The target is RsmD from Candidatus Pelagibacterales, a methyltransferase that modifies a guanine in 16S ribosomal RNA.

Target sequence: MRIISGKFKGKKINLPVDKTTRPLRDLVKESLFNVIEHSNKININIKNSVILDLFSGSGSFGLEALSRGAKKCLFVENYTNAFISLNENIKKLKCHENCLLIKLDCFEFIENLQKNELKLDIIFLDPPYKEEKINFLIEKILKINILNKSGIIIIHRHRKDNIRITEKMNVVDLRLYGVSKIIFGN

Starting binder, a 68-residue minibinder: MSEDEIEVEIELEVEGRKITIEVRIEKDPKFATVFAKYKNIEILKTGPPENPGSREIAELIVTYYKIS

The two are predicted to dock like this:
Amino acid sequence: MRIISGKFKGKKINLPVDKTTRPLRDLVKESLFNVIEHSNKININIKNSVILDLFSGSGSFGLEALSRGAKKCLFVENYTNAFISLNENIKKLKCHENCLLIKLDCFEFIENLQKNELKLDIIFLDPPYKEEKINFLIEKILKINILNKSGIIIIHRHRKDNIRITEKMNVVDLRLYGVSKIIFGN
Amino acid sequence: MSEDEIEVEIELEVEGRKITIEVRIEKDPKFATVFAKYKNIEILKTGPPENPGSREIAELIVTYYKIS
């Protein structure tokens, strides 16, 4: 798994040794970022953006955003082996000044998060594909109003996921890439 | 445990608010890594040895827990 574009282009992202994390495939990641950068439905510039990478794993999404010029990425990951791998990737890429790593359950992190000066441009949600409580997370994010103007939520799900996304989120775009479903909303 | 590790409690003031965090610092010649723990949250920040980013951690904790 690798960085596709930007200042870290071609650098490898290491996975946890036990292989329990589900990586964001390079082709799906490339397509996802092409939508962010080129869709007329999305008014976010990755350059100087602030990213929240939830269920970050080894950081494939957040590190790609940093490579493309994001200002800062907050990574939330509760699985120790993924958290260790994420830190090693950050050290290898020498992007630590732009990163903040939070070892906590993502539902707990968002549930207790207060409206504050934390203002985000992109929130990426890549929960385990069996996660059934995604709507509670989305609704809380929208309720606490931590997105900047024009900010977006990006959700990665399995194509066969039957969970209907809450009507409280406006779905801006939906894309299918092989077995992956990517939902853009605000 | 490495002799390059330090465990301390640090009191920080952010925007007139004081918090106390448990901090473990691991150093090598190029980096200092701060492992900060407050209640049930653990935050990791890596930076240069002279400025490891402990203030940024405190700012997040103050913000996250709505500390007054």
């Amino acid at each position: 798994m690798r960085i596709i574009s930007g200042k870290f282009k071609g650098k490898k992202i290491n996975l946890p040794v036990d292989k329990t994390t589900r990586p964001l495939r390079d082709l799906v990641k490339e397509s996802l970022f092409n939508v962010i950068e080129h869709s007329n439905k999305i008014n976010i510039n990755i350059k100087n953006s602030v990213i929240l990478d939830l269920f970050s794993g080894s950081g494939s999404f957040g590190l790609e955003a940093l490579s493309r010029g994001a200002k800062k990425c907050l990574f939330v990951e509760n699985y120790t082996n993924a958290f260790i791998s994420l830190n090693e990737n950050i050290k290898k890429l020498k992007c630590h000044e732009n990163c903040l790593l939070i070892k906590l359950d993502c539902f707990e992190f968002i549930e207790n998060l207060q409206k504050n000066e934390l203002k985000l441009d992109i929130i990426f949600l890549d929960p385990p594909y069996k996660e059934e409580k995604i709507n509670f997370l989305i609704e809380k994010i929208l309720k606490i109003n931590i997105l900047n103007k024009s900010g977006i939520i990006i959700i990665h799900r399995h194509r066969k996921d039957n969970i209907r996304i809450t009507e409280k989120m406006n779905v801006v775009d939906l894309r299918l890439y092989g077995v992956s479903k990517i939902i853009f909303g605000n | 445990m490495s002799e390059d590790e330090i465990e301390v409690e640090i009191e920080l003031e952010v925007e007139g608010r004081k918090i106390t965090i448990e901090v473990r610092i691991e150093k090598d010649p190029k980096f200092a890594t701060v492992f900060a723990k407050y209640k049930n949250i653990e935050i990791l920040k890596t930076g240069p040895p002279e400025n490891p980013g402990s203030r940024e951690i405190a700012e997040l904790i103050v913000t996250y827990y709505k500390i007054s």

The site is built around the target's strand from Cys99 to Leu104, with the helices and loops on either side. Every target residue named here is numbered 72 or higher, so lower numbers always belong to the binder. All structures and binding effects are computed, not measured, and may be mistaken.

Each design is made from the best one so far, the incumbent, and compared with it. The starting binder is the first incumbent, and it has no reliably modelled position on the target.

The first design, L44P/K45F, is predicted to be unfavorable to binding. Both swaps sit in the binder's fourth strand. Proline lacks the backbone NH that strands use to pair, so it is generally a poor fit there, but neither version docks convincingly and no contact explains the result.

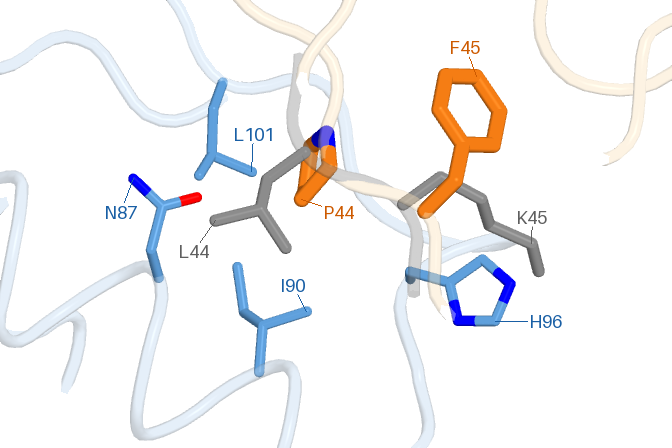
L44P/K45F near target Asn87, Ile90, His96 and Leu101, with the old binder laid onto the new pose, old side chains gray, new ones orange and target residues blue. The close-ups each come from a single predicted structure, whose polar contacts are dashed; the text counts only contacts that most of the models share.

Next is L60K/Y64H, a predicted regression from the incumbent. It replaces two largely hydrophobic side chains in the binder's helix with more polar ones. That might cost packing, though the placement remains too uncertain to tell where.

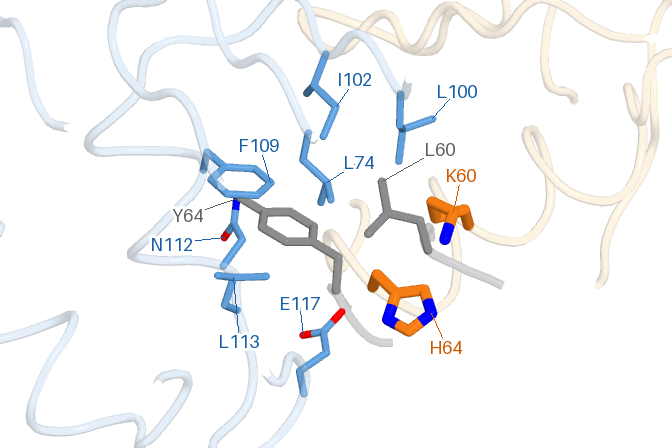
Y64H/L60K, with target residues including Leu100, Ile102, Phe109 and Leu113.

The L44H/L60V variant is expected to bind less tightly than the incumbent. One leucine, in the fourth strand, turns polar, while the other, in the helix, shrinks. Again there is no trustworthy complex in which to look for a cause.

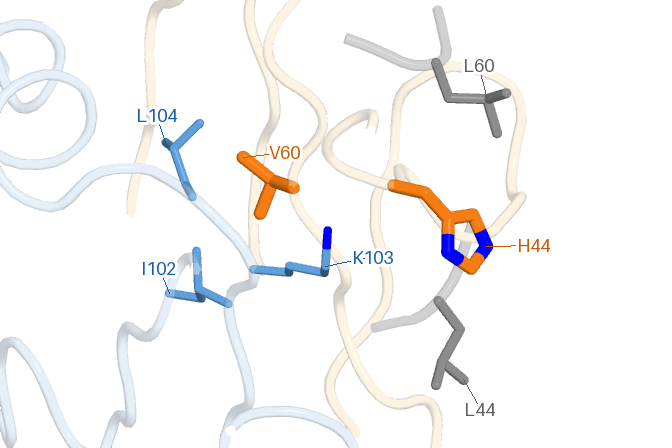
L44H/L60V near target Ile102, Lys103 and Leu104, with the old binder laid onto the new pose.

For T63H/Y64S, predicted binding holds steady. These swaps put a histidine into the helix and strip the ring from its neighbor. The binder still has no settled pose, so this says little about either position in a formed interface.

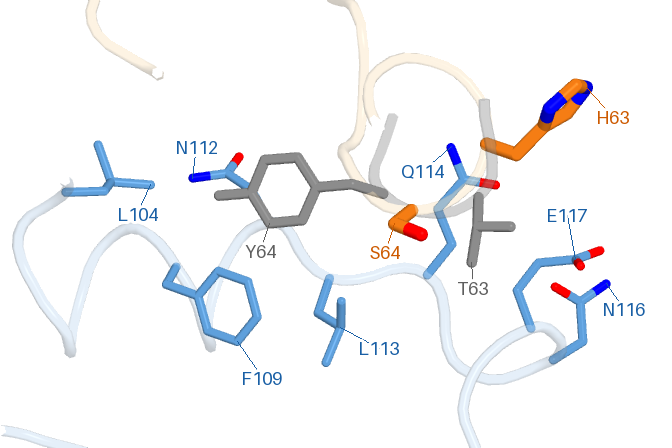
T63H/Y64S, with target residues including Phe109, Asn112, Gln114 and Glu117.

I41V/I43M looks strongly favorable to binding in the prediction. A defined complex now appears, with the binder's fourth strand lying along the target's strand. Val41 rests against Leu104, and Met43 against Leu100 and Ile102, so nonpolar side chains meet a nonpolar row on the target. The smaller valine or the more flexible methionine may let the strands fit together, but the pair cannot be separated. This design becomes the incumbent.

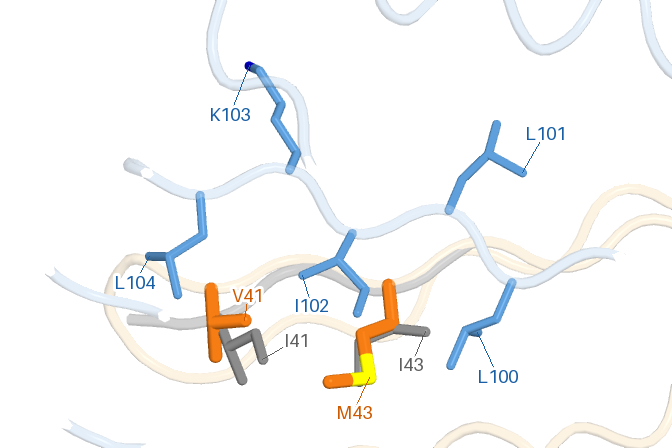
I43M/I41V beside the target stretch from Leu100 to Leu104.

K45M/T63K/Y65F comes out as a step back in predicted binding. Met45 keeps the lysine's packing on Leu100 but cannot make its hydrogen bond to the Cys99 backbone. In the helix, Thr63 had leaned on Glu117, whereas Lys63 bonds to Gln114 through its backbone.

In the following loop, Tyr65 had touched Leu104 and Asn112 and hydrogen bonded to Glu108. Phe65 instead contacts Ile102, Phe109 and Asn112 and makes a backbone bond to Gln114, while Lys66 gains a bond to the Glu111 backbone. The loss at position 45 is a possible culprit, but the incumbent stays without any one swap being clearly to blame.

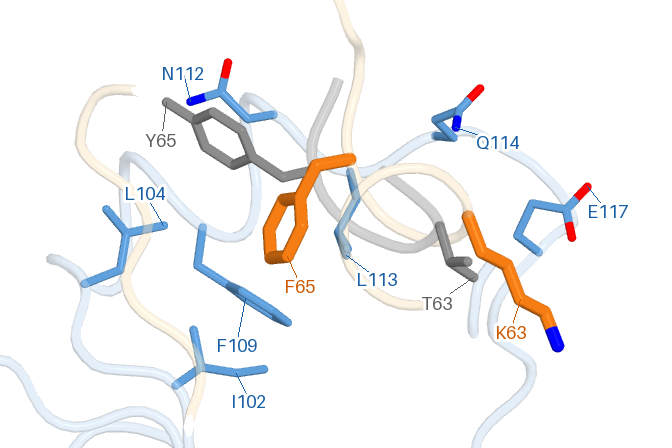
Y65F/T63K, with target residues including Ile102, Phe109, Asn112 and Gln114.

The M43I/T63K/Y65F variant should bind more tightly than the incumbent, according to the model. Ile43, the original residue, covers Leu100 and Ile102 just as methionine did. Lys63, Phe65 and Lys66 repeat the contacts just described, and it seems plausible that a ring without a hydroxyl settles more readily against Ile102 and Phe109. Asp28 gains a salt bridge with Lys91 and Lys45 a bond to the Glu97 backbone, while Tyr64 leaves Glu117.

This design differs from the previous one only in having Ile43 and Lys45 in place of two methionines, so the gap between them lies with one or both of those positions. It takes over as incumbent, carrying Val41, Lys63 and Phe65.

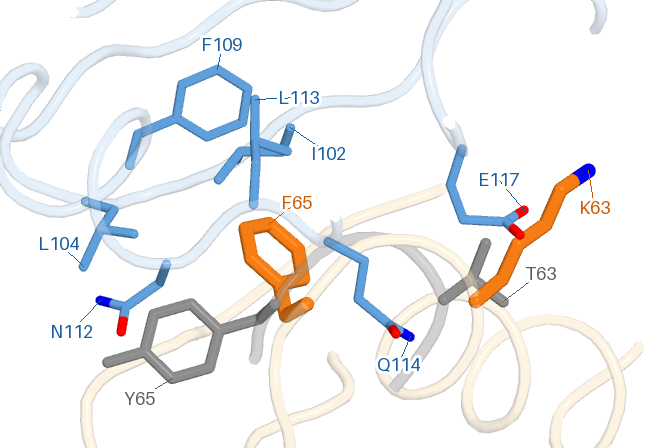
Y65F/T63K, with target residues including Ile102, Leu104, Phe109 and Gln114.

With V41L/K45M, computed binding worsens sharply. Leu41 packs on Leu104, which valine had only grazed. Met45 stays on Leu100 but gives up the lysine's hydrogen bonds to the backbone of His96, Glu97 and Cys99. Tyr64 loses its bond to Lys72, and new contacts from Phe31, Thr33 and Tyr64 do not compensate. The bulkier leucine may nudge the strand out of place, or the lost lysine may matter, and this pairing cannot say which.

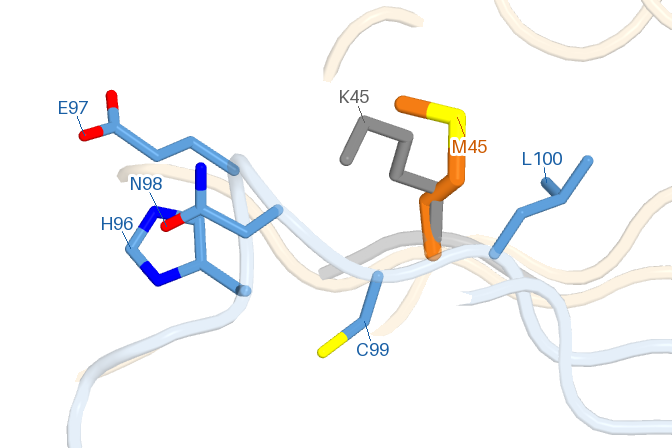
K45M beside the target stretch from His96 to Leu100.

D28A/E42K is predicted to be very unfavorable to binding. Alanine at position 28, in the second strand, removes the salt bridge with Lys91. Lys42 preserves the glutamate's backbone pairing with Lys103, but now lays a positive side chain against that positive target residue. Ile43 also slips off Ile102. Both swaps make the binder more positive next to target lysines, a reasonable explanation for the drop, and neither is kept.

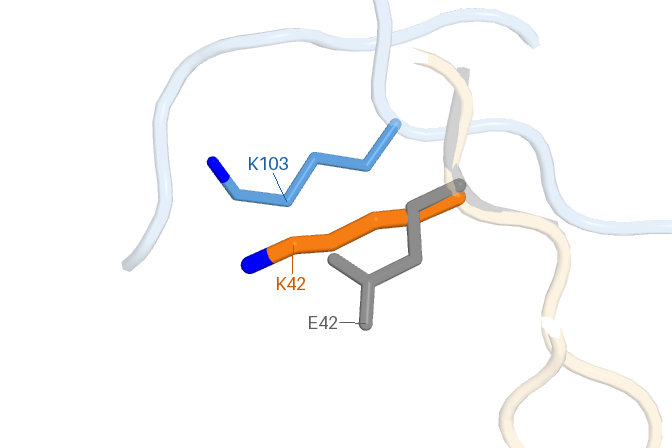
E42K beside target Lys103.

Y64N/K66M is a large predicted regression from the incumbent. Tyr64 had hydrogen bonded to Lys72, packed on Leu100 and Leu118, and paired its backbone with Gln114. The small, polar asparagine only brushes Asn112, Leu113 and Glu117. Lys66 had bonded to the backbones of Glu111 and Asn112 and lain along Asn112 to Gln114, whereas methionine hardly reaches Asn112.

The neighboring Val62 and Phe65 lose their bonds to Gln114 as well, and Ile43 loses Ile102. The whole segment seems to loosen, which suggests that its backbone bonds depend on one or both of these side chains holding it in place.

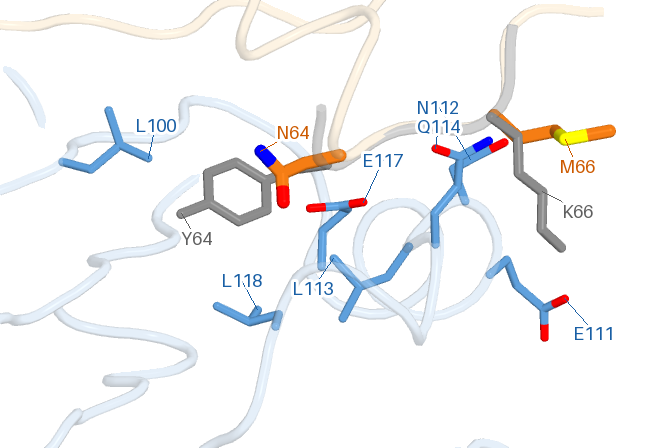
Y64N/K66M, with target Leu100, Glu111 to Gln114, Glu117 and Leu118.

The T33D/T46I variant is expected to bind more tightly than the incumbent. In the third strand, Thr33 had scarcely reached Asn87 and Lys91, while Asp33 hydrogen bonds to the first and forms a salt bridge with the second. In the fourth strand, Ile46 gives up the threonine's bond to Asn87, keeps its packing on Lys91 and His96, and adds Ile90.

The swaps look complementary, with aspartate taking the polar partners and isoleucine covering the greasy surface beside them. Asp28 loses its bridge to Lys91 and Lys45 comes off Leu100, while Val41 gains Asn112 and Phe65 gains Leu113. Both swaps go into the new incumbent.

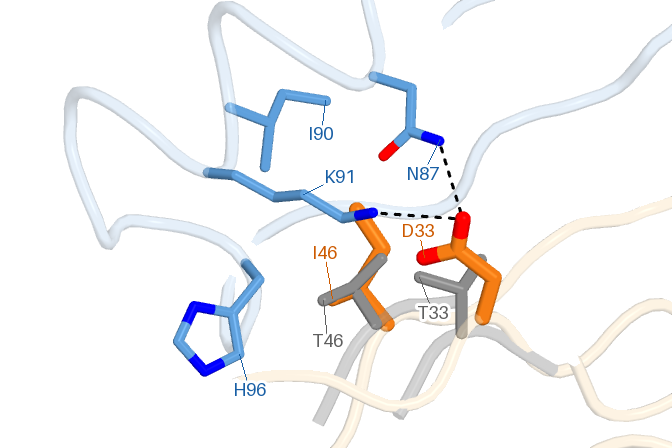
T46I/T33D with target Asn87, Ile90, Lys91 and His96.

Predicted binding is steady for F35Y/K39G/I61V. Phe35, in the third strand, only skims Phe83, and tyrosine adds no more than a glancing touch on Asn87. Loop position 39 and helix position 61 have no lasting target contact before or after, which probably explains their tolerance. The incumbent stays.

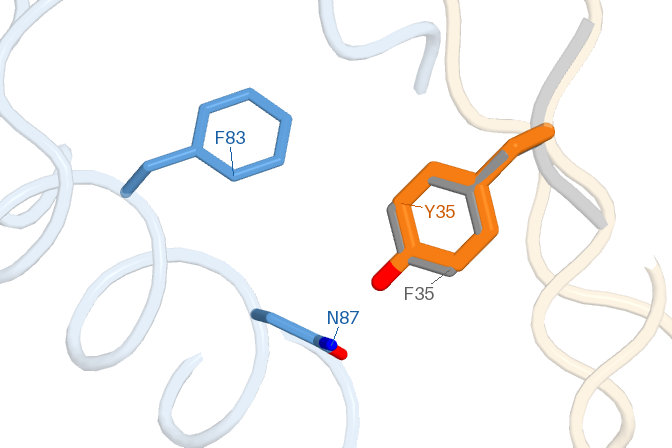
F35Y with target Phe83 and Asn87.

D4E/V14A/K45M appears inconsequential for binding in the model. Positions 4 and 14, in the first strand, are out of contact with the target. Met45 loses the hydrogen bonds to the backbone of His96, Glu97 and Cys99 and only grazes Leu100, yet the design holds up. Lys45 is therefore dispensable in this setting, perhaps because Asp33 and Ile46 now secure that end. That is a reason not to blame the earlier setbacks on K45M alone.

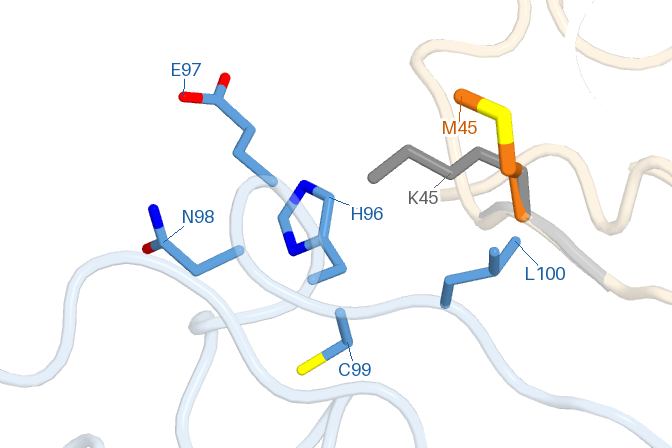
K45M with target His96, Glu97, Asn98, Cys99 and Leu100.

G47F/V62L brings no predicted change from the incumbent. The large ring added at the end of the fourth strand finds no steady partner on the target. In the helix, Leu62 bonds to Gln114 through its backbone just as valine did, an interaction either residue can offer. Lys45 drops its bond to His96 with no evident penalty.

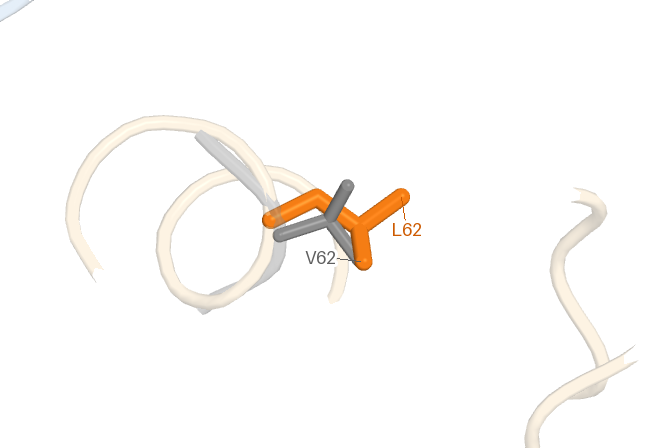
V62L, with no target residue close enough to be drawn.

The D28T/V62L variant should, by prediction, bind as well as the incumbent. Asp28 no longer has a target contact to lose, since Asp33 now pairs with Lys91, and threonine makes none either. Leu62 again keeps the backbone bond to Gln114. The contacts of Val41 with Asn112 and Phe65 with Leu113 lapse, which suggests they are marginal.

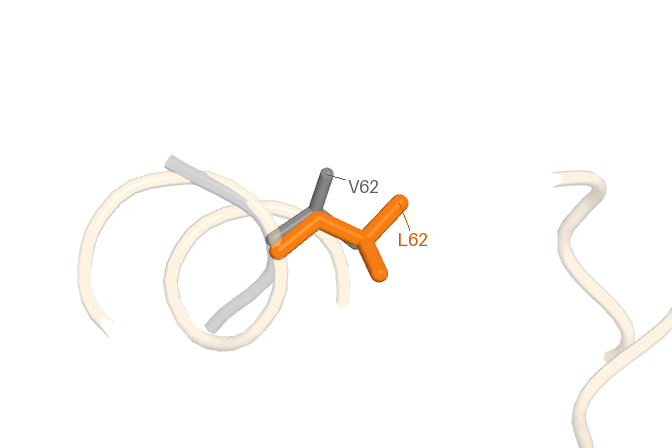
V62L, drawn without target residues because none is near enough.

For E22P/I67V, predicted binding falls steeply. Neither Glu22, in the second strand, nor Ile67, near the C-terminus, had a steady target contact, yet the variant no longer docks reliably. Lost side-chain contacts cannot account for that. A proline within a strand could disrupt the binder's own sheet, which seems likelier than harm from the conservative valine, though this is an inference.

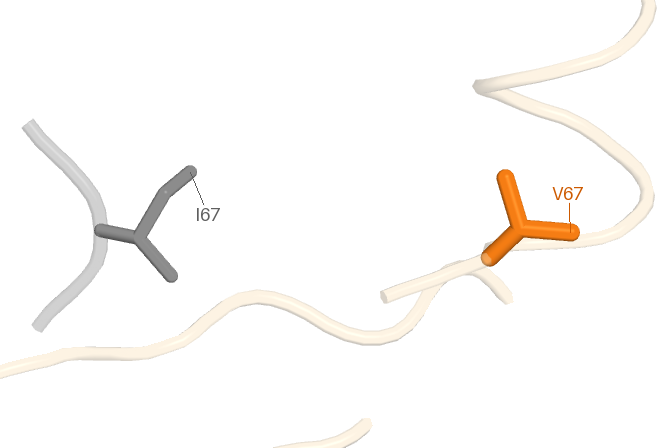
I67V, with the variant laid onto the earlier design's pose and no target residue close enough to be drawn.

V41L/I46T is computed to be strongly unfavorable to binding. Val41 had packed on Asn112, and Ile46 on Ile90, Lys91 and His96. With both changed, the binder has no dependable pose. Threonine offers less nonpolar surface, but earlier incumbents docked with Thr46, so it may not be the whole story. Both designs containing Leu41 fare very badly, hinting at limited room there, although that swap never appears alone.

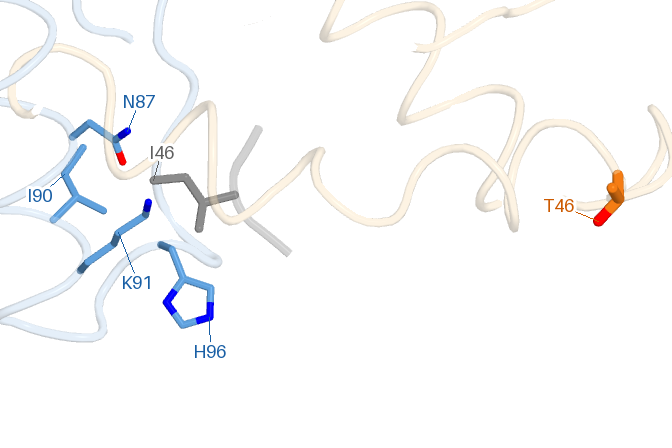
I46T near target Asn87, Ile90, Lys91 and His96, with the variant laid onto the earlier design's pose.

S54A/V62L leaves predicted binding level with the incumbent. Helix position 54 has no steady target contact as either serine or alanine. Leu62 once more preserves the backbone bond to Gln114, and Phe65 loses Leu113 at no apparent cost. Neither swap is carried forward.

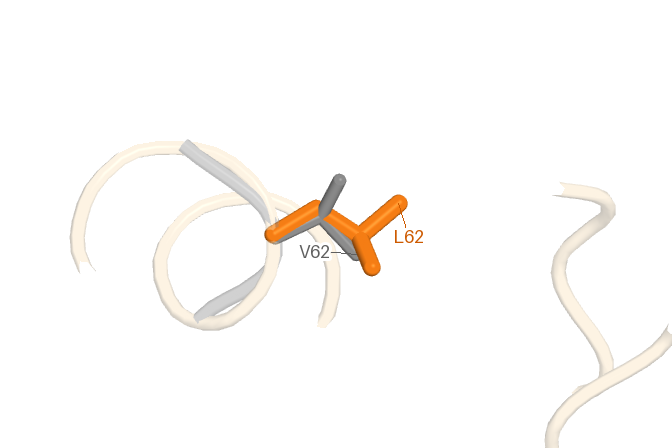
V62L, with no target residue within drawing range.

The best design overall is the one produced by T33D/T46I. It differs from the start by T33D/I41V/T46I/T63K/Y65F, has a confidently modelled interface, and is predicted to bind far better.

Final sequence: MSEDEIEVEIELEVEGRKITIEVRIEKDPKFADVFAKYKNVEILKIGPPENPGSREIAELIVKYFKIS

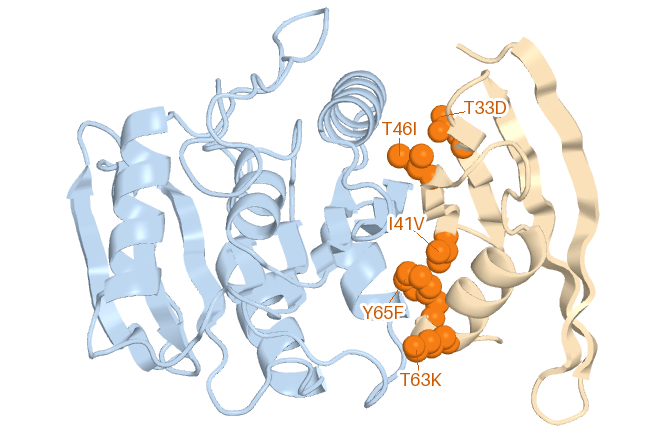
The whole final complex, with the target pale blue, the binder pale orange and side chains that differ from the start as orange spheres.

For this target, the predictions favor a binder strand that pairs with the target's strand, here through the backbones of Glu42 with Lys103 and Leu44 with Leu101. Its packing side chains are nonpolar: a compact valine at 41, isoleucine at 43 over Leu100 and Ile102, leucine at 44 on Phe83 and Leu101, and isoleucine at 46 against Ile90, Lys91 and His96. Around it, Phe31 packs on Lys91 and His96, an acidic residue at 33 serves Asn87 and Lys91, and Asn40 bonds to Glu108. Lys45 bonds to the target's backbone but is replaceable in the final design.

The other favored anchor is positions 62 to 66, whose backbone bonds to Asn112 and Gln114. It does best with tyrosine at 64 reaching Lys72, Leu100 and Leu118, a nonpolar ring at 65 against Ile102 and Phe109, and lysine at 66 bonding to the Glu111 backbone. Position 62 accepts valine or leucine.

The predictions, all from combined swaps, argue against leucine at 41, added positive charge beside Lys103, loss of the acidic partner for Lys91, replacing Tyr64 and Lys66 together, and proline in the binder's strands.